Target, a YdhG-like domain-containing protein from Streptomycetaceae: MDRVQEYIDAIPPGHRPLFDRVSGLILKEFPQVSVALSYGMPTYRVGKRRLYIGVWWHGVSIYGWGTDRDGGFSARHPTLISGKATIRLRSMDMAAVTDDELRALIRAALTA

Starting antibody Fv, numbered sequentially along its heavy (H:) and light (L:) chains: VH: EVQLVQSGAEVKKPGASVKVSCKASGYTFTSYPMHWVRQAPGQGLEWIGGIDPGSGNTFYRRKFQGRVTMTADTSTSTVYMELSSLRSEDTAVYYCARSDEDRRIFYYWGQGTLVTVSS VL: DVQVTQSPSSLSASVGDRVTITCRSSESVEEGDIGIYISWYLHKPGKAPQLLIYETSKRASGVPDRFSGSGSGTDFTLTISSLQPEDFATYYCQQFNIAQATFGQGTKVEIK

In silico complex, binder last:
Amino acid sequence: MDRVQEYIDAIPPGHRPLFDRVSGLILKEFPQVSVALSYGMPTYRVGKRRLYIGVWWHGVSIYGWGTDRDGGFSARHPTLISGKATIRLRSMDMAAVTDDELRALIRAALTA
Amino acid sequence: EVQLVQSGAEVKKPGASVKVSCKASGYTFTSYPMHWVRQAPGQGLEWIGGIDPGSGNTFYRRKFQGRVTMTADTSTSTVYMELSSLRSEDTAVYYCARSDEDRRIFYYWGQGTLVTVSS
Amino acid sequence: DVQVTQSPSSLSASVGDRVTITCRSSESVEEGDIGIYISWYLHKPGKAPQLLIYETSKRASGVPDRFSGSGSGTDFTLTISSLQPEDFATYYCQQFNIAQATFGQGTKVEIK
């Protein structure tokens, strides 16, 4: 049984488009990425680096990026940062963040 | 004052369904997820799932996926949990609890609803 | 899924004793800075559970000073510095990740 696919199948319909957007950008930037569940959410690994992508009550959360490895995301979007180092994207405002900004974050986080 | 008031005890036969309600007051109903936690006799606390009343989005523990349905009625500030295909091991006290997503805690709880499943 | 396991399952102690309960997470809560939190609850028969400790070490409102929490990584502890008669109950640790909660199996504390 594919536990990642089971997770994805259970994503609420209101959050599925945002999840697919983020996941799709990771897979396009790093075709070699491995995906498994860790901490109960899809985890995208390239070598020793990883991003955790989970669905939260209002959208998609991104973890593991590290402050100095976020491609400037936190500086541009301080209101989307929660706790120590969590990015909280909202499904009701997907346009608040561009694909180019997400790509910059993904490259910064997963490049060795 | 935040209050969560649950419906009364239920007695059901195996194979039936039960629907328990939790009426909320004292806060903005749509601002906080509501969760269900149960305790079977002699057992520990078990999280079942939760619902965001504002969107209707639900998250269920995998064990309950396919048997549980949670809904919310914003006009009455009430959440419902329906558990189908009941078995004797579903006998438990069922609690609703409001989460605080920033602190990730259950501070406010309902009084509990005993559901008894007997042959 | 992240699981939490408590030890011991039960204990007996006298009023005034120092009591320690441990909780072990199946995954490190500090690794990756993913915001997994450990909370502690007290539960007495016929009553709703009561929050004692959140975010590993923070006491909830109205909780006496004798209750304290600590830990990091995979290992967490609830300490009751001087057990009182009203402290006999079952104690649960709980991990709450993005949208899901997991409770430990409980520790029954018996006075005397």

All structures and binding changes described here were predicted by computation, not observed in experiments.

## Design 1

H:I51W enlarged a CDR-H2 residue whose contacts were unknown, since the starting antibody could not be placed reliably on the target. Predicted affinity diminished versus the start, which remained the reference. The mutant's placement was also uncertain, leaving no structural explanation.

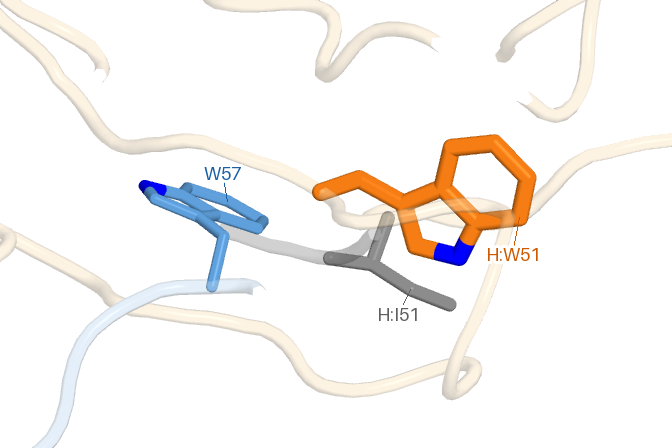
H:I51W near target W57, with the old side chain gray, the new one orange and the target residue blue. The close-ups each come from a single predicted structure, whose polar contacts are dashed; the text follows the consensus of the predictions, so the two can differ.

## Design 2

L:I34G/L:A60N altered CDR-L1 and CDR-L2, again at positions with unknown contacts. Computationally, this variant bound unfavorably compared with the reference. No dependable binding geometry emerged to show why.

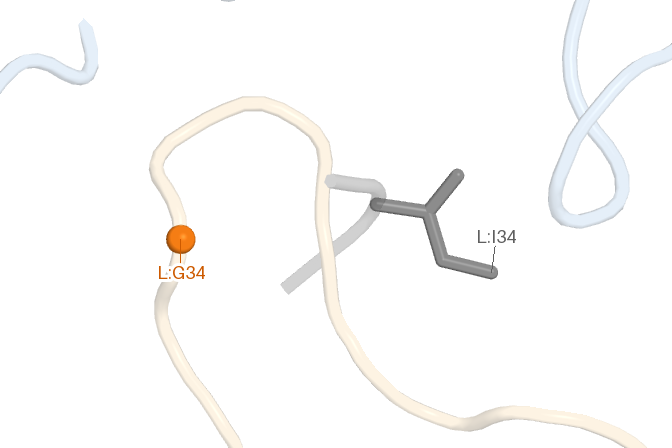
L:I34G, with the old binder overlaid on the new pose and no target residue close enough to draw.

## Design 3

H:R104D/L:N97L/L:Q100Y reversed a charge in CDR-H3 and replaced two amides in CDR-L3, none with known partners. Carrying these mutations, the antibody was predicted to be a far stronger binder, and it became the reference.

A defined complex appeared. H:D104 formed a salt bridge with target R88, and L:L97 lay against target Y39, M41 and Y63, while L:Y100 found no consistent partner. Charge pairing and hydrophobic burial plausibly both helped, but their shares could not be separated.

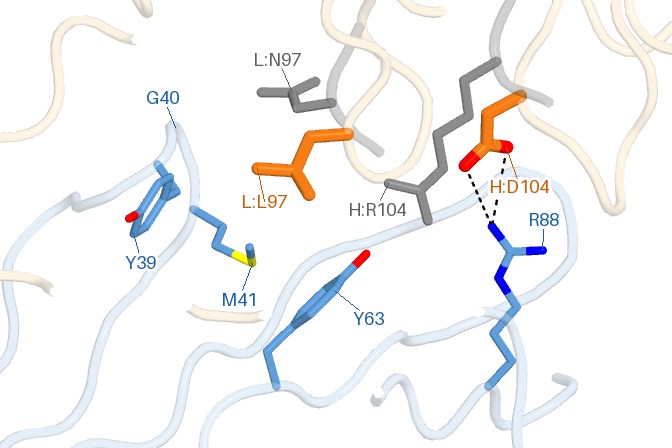
L:N97L and H:R104D with target Y39, G40, M41, Y63 and R88.

## Design 4

H:D52G/L:I34G removed two side chains: H:D52 had rested on target W57, and L:I34 on target Y39, Y52 and Y63. Prediction placed the pair far below the reference. The antibody no longer had a reliable pose, perhaps because glycine left these aromatic surfaces uncovered and loosened the loops. Either mutation could have been responsible.

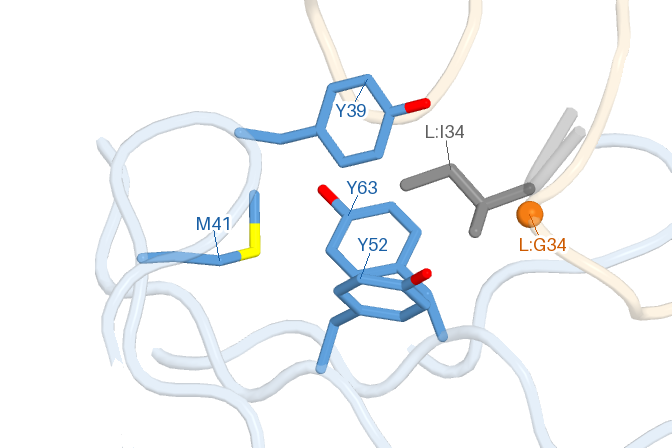
L:I34G with target Y39, M41, Y52 and Y63.

## Design 5

L:E27F/L:G35M/L:L97F introduced larger hydrophobic groups. L:E27 had contacted target Y39 and hydrogen-bonded to its backbone, L:G35 had grazed target K84, and L:L97 had covered target Y39, M41 and Y63. Modelled affinity fell relative to the reference.

L:F27 still met Y39 but lacked the hydrogen bond, L:M35 only brushed target A85, and L:F97 lost Y63. The added bulk apparently did not repay the interactions it displaced.

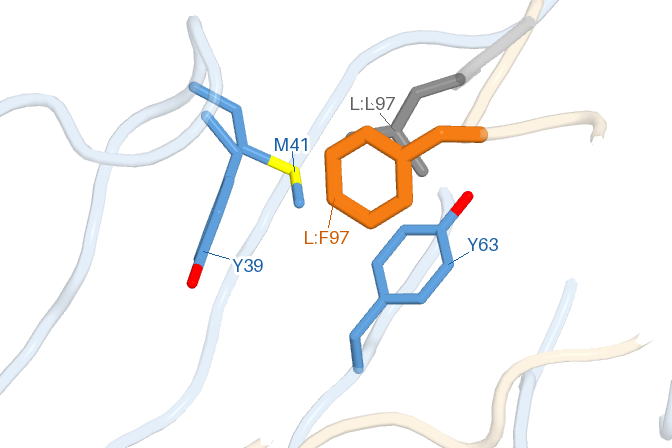
L:L97F with target Y39, M41 and Y63.

## Design 6

L:F96E/L:L97N changed neighbors in CDR-L3. L:F96 had made no lasting target contact, whereas L:L97 had occupied the target's Y39, M41 and Y63 patch. Computationally, the variant bound favorably compared with the reference and replaced it.

L:E96 also lacked a steady partner, and the L:N97 backbone hydrogen-bonded to Y63. Target R88 exchanged its salt bridge with H:D104 for one with H:D102, which also bonded to target S82. The gain may therefore have been indirect.

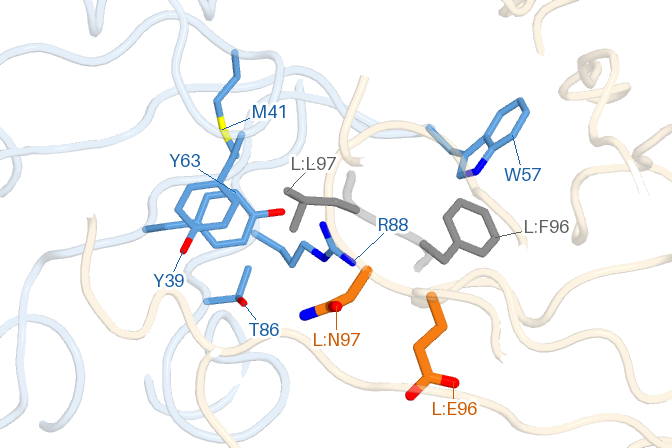
L:F96E/L:L97N with target Y39, M41, W57, Y63 and R88.

## Design 7

L:N97L restored leucine where asparagine had bonded through its backbone to target Y63. The resulting antibody was expected to bind more strongly and became the reference.

L:L97 again covered target Y39, M41 and Y63, suggesting that this patch preferred an aliphatic side chain to an amide. Because this design differed from design 3 only by L:F96E, the comparison also credited the glutamate, although no direct contact explained its benefit.

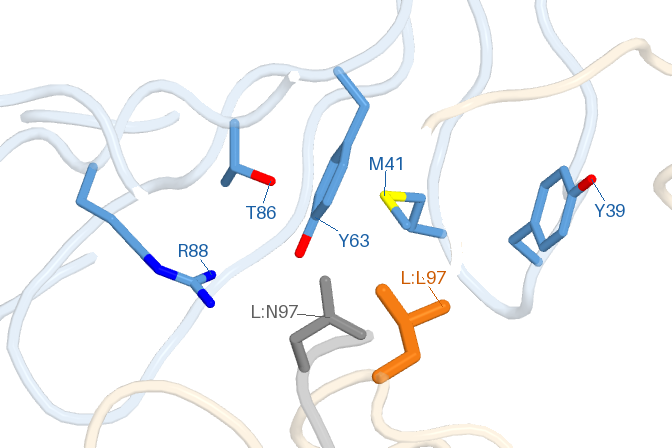
L:N97L with target Y39, M41, Y63, T86 and R88.

## Design 8

L:I36L moved the branch point of a CDR-L1 side chain that leaned on target Y39. The calculation placed it level with the reference, and isoleucine was kept. Leucine made the same contact, so either hydrophobic shape seemed adequate.

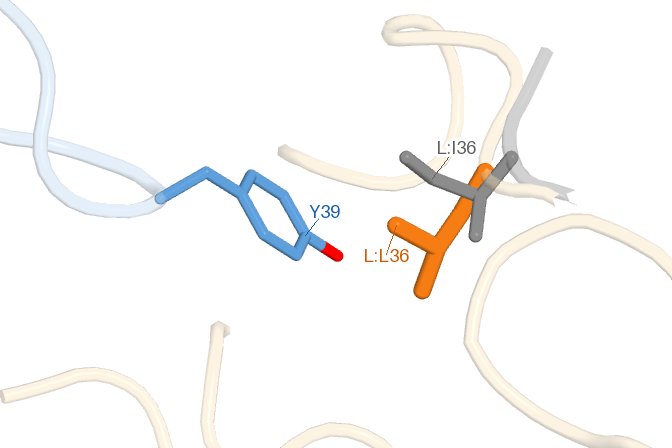
L:I36L beside target Y39.

## Design 9

L:E31I/L:Y100S altered CDR-L1 and CDR-L3. L:E31 had formed salt bridges with target R45 and R50 and hydrogen bonds with target S38 and Y52. L:Y100 had by now settled against target Y39 and G40. Predicted affinity dropped sharply versus the reference.

The pose shifted, L:I31 touched only Y52, and L:S100 had no stable contact. Isoleucine cannot sustain a carboxylate's polar network, a likely cost, although removal of the tyrosine may have contributed.

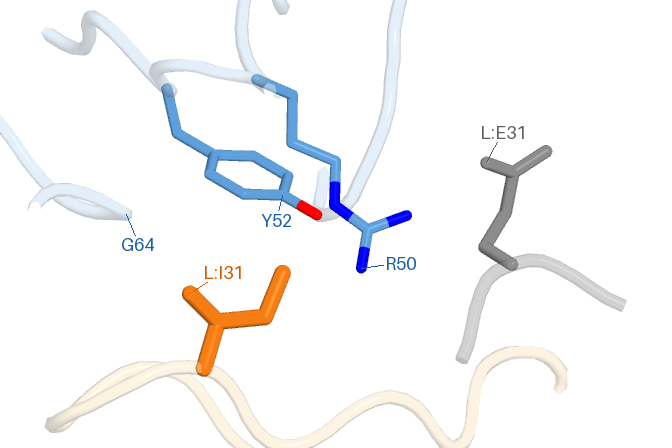
L:E31I with target R50, Y52 and G64, the old binder overlaid on the new pose.

## Design 10

L:I34Y/L:I98Y replaced two isoleucines, the first contacting target Y39, Y52 and Y63, the second target W56 and W57. Computationally, the variant bound far less favorably than the reference.

L:Y34 left the tyrosine cluster and merely skimmed target G64 and A85, while L:Y98 met target V55, W56 and R88, hydrogen-bonding to the last. The antibody shifted, and H:D102 lost its salt bridge to R88. One or both rings were probably too large for the original fit.

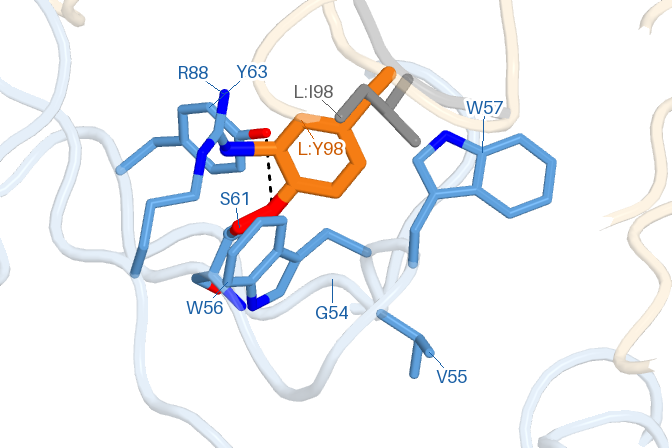
L:I98Y with target V55, W56, W57, Y63 and R88.

## Design 11

H:D102N neutralized the CDR-H3 aspartate that hydrogen-bonded to target S82 and held target R88 through both a salt bridge and a backbone hydrogen bond. Carrying it, the antibody was predicted to be a weaker binder than the reference.

Of those interactions, only the backbone bond survived. Since asparagine nearly matches aspartate in shape, the result pointed to the value of the negative charge.

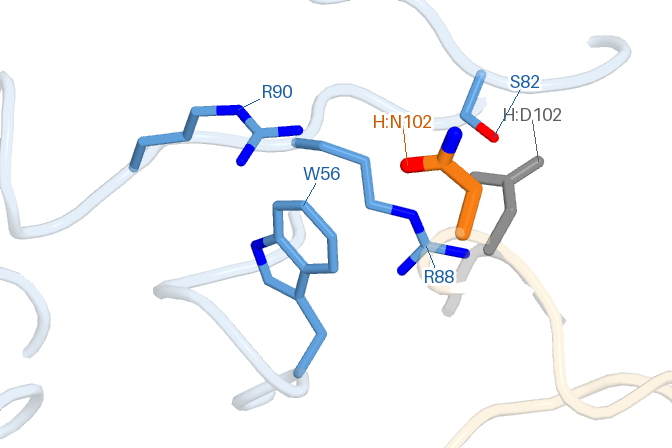
H:D102N with target W56, S82, R88 and R90.

## Design 12

L:Y100Q returned the starting glutamine to a position that lay against target Y39 and G40. Prediction put it on a par with the reference, and tyrosine stayed. L:Q100 remained against G40 and hydrogen-bonded to its backbone, which may have offset the lost aromatic contact.

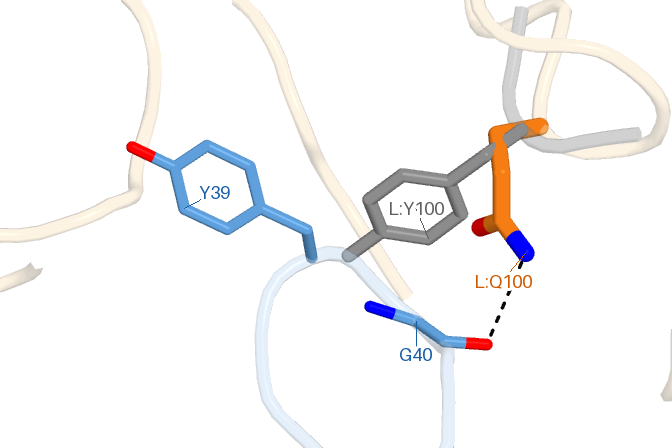
L:Y100Q with target Y39 and G40.

## Design 13

H:P33I/H:D102Q/L:Y37Q spanned three loops. H:P33 in CDR-H1 had touched target W57, H:D102 had bonded to target S82 and R88, and L:Y37 in CDR-L1 had covered target G83 and K84. Computed affinity diminished versus the reference.

H:I33 retained W57, H:Q102 kept the hydrogen bonds without the salt bridge, and L:Q37 lost steady contact. The missing charge echoed design 11, but the other mutations could also have mattered.

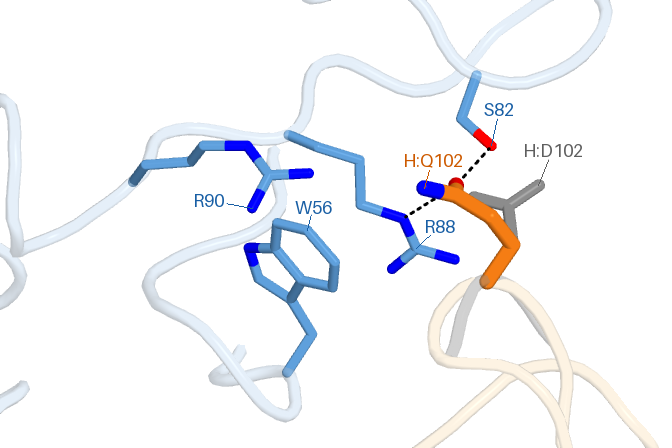
H:D102Q with target W56, S82, R88 and R90.

## Design 14

L:I98G removed a CDR-L3 side chain that rested on target W56 and W57. In the model, this variant bound more favorably than the reference and took its place.

L:G98 only lightly touched target V55, W57 and R88. Elsewhere, H:R62 reached target E6, L:V2 met target Y39 and L:E27 bonded to target S38, while H:E101 lost its salt bridge to target R90. Glycine's own contacts did not explain the gain, but its small size or flexibility may have let the antibody settle differently.

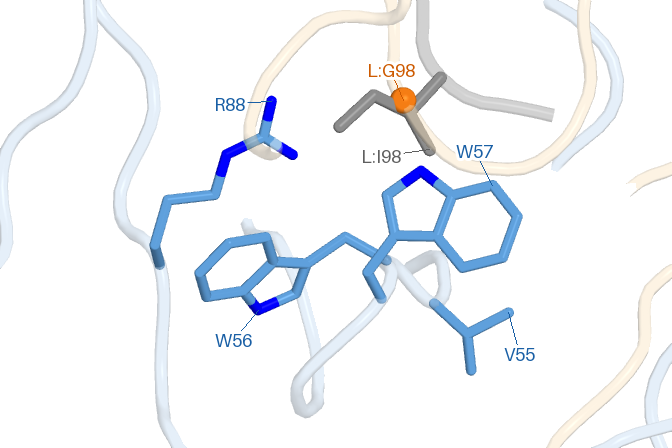
L:I98G with target V55, W56, W57 and R88.

## Design 15

H:D104R/L:L97N restored two starting residues. H:D104 had hydrogen-bonded to target W57, while L:L97 had pressed on target Y63 and made backbone hydrogen bonds to it and target R88. The calculation placed the pair far below the reference.

H:R104 lay against W57 without the hydrogen bond, and L:N97 had no persistent contact. Poorer hydrophobic cover, consistent with design 7, and added positive charge near R88 were both plausible causes.

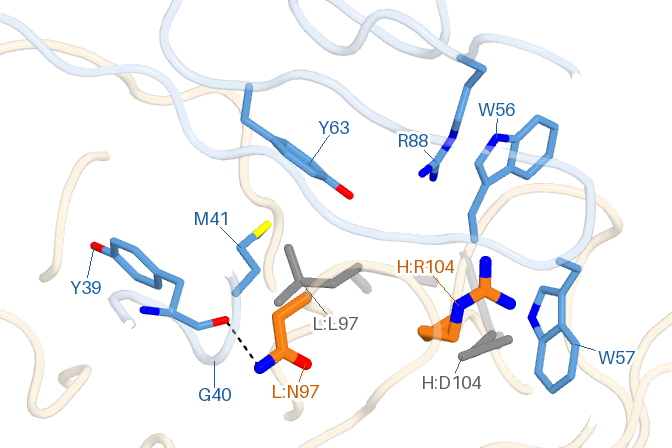
H:D104R/L:L97N with target Y39, M41, W57, Y63 and R88.

## What the predictions favored

Design 14 was the best overall, with predicted binding far above the start. It carried H:R104D/L:F96E/L:N97L/L:I98G/L:Q100Y.

Its sequence: VH: EVQLVQSGAEVKKPGASVKVSCKASGYTFTSYPMHWVRQAPGQGLEWIGGIDPGSGNTFYRRKFQGRVTMTADTSTSTVYMELSSLRSEDTAVYYCARSDEDRDIFYYWGQGTLVTVSS VL: DVQVTQSPSSLSASVGDRVTITCRSSESVEEGDIGIYISWYLHKPGKAPQLLIYETSKRASGVPDRFSGSGSGTDFTLTISSLQPEDFATYYCQQELGAYATFGQGTKVEIK

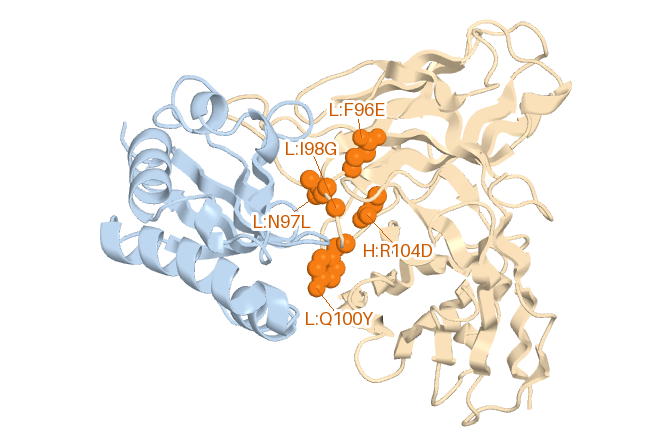
The final complex, with the target pale blue, the binder pale orange and side chains that differ from the start as orange spheres.

The predictions favored covering two aromatic regions of the target. Its Y39, Y52 and Y63 cluster suited medium aliphatic side chains at L:34, L:36 and L:97, with the clearest evidence for L:L97. Target W57 was surrounded by H:P33, H:H35, H:D52, H:F59 and L:A99 and hydrogen-bonded to H:D104, while glycine was preferred nearby at L:98.

Around these regions, the predictions favored acidic residues facing the target's basic ones, most clearly H:D102 against R88. L:D33 likewise paired with target K84, and H:R62 supplied the opposite charge for target E6. L:E96 helped without direct contact, and L:100 accepted tyrosine or glutamine.

Neutralizing H:D102 and placing tryptophan at H:51 were each disfavored. So were combinations that put glycine or tyrosine at L:34, phenylalanine at L:97 or arginine at H:104, or that made L:E27 or L:E31 hydrophobic, although those effects were not isolated.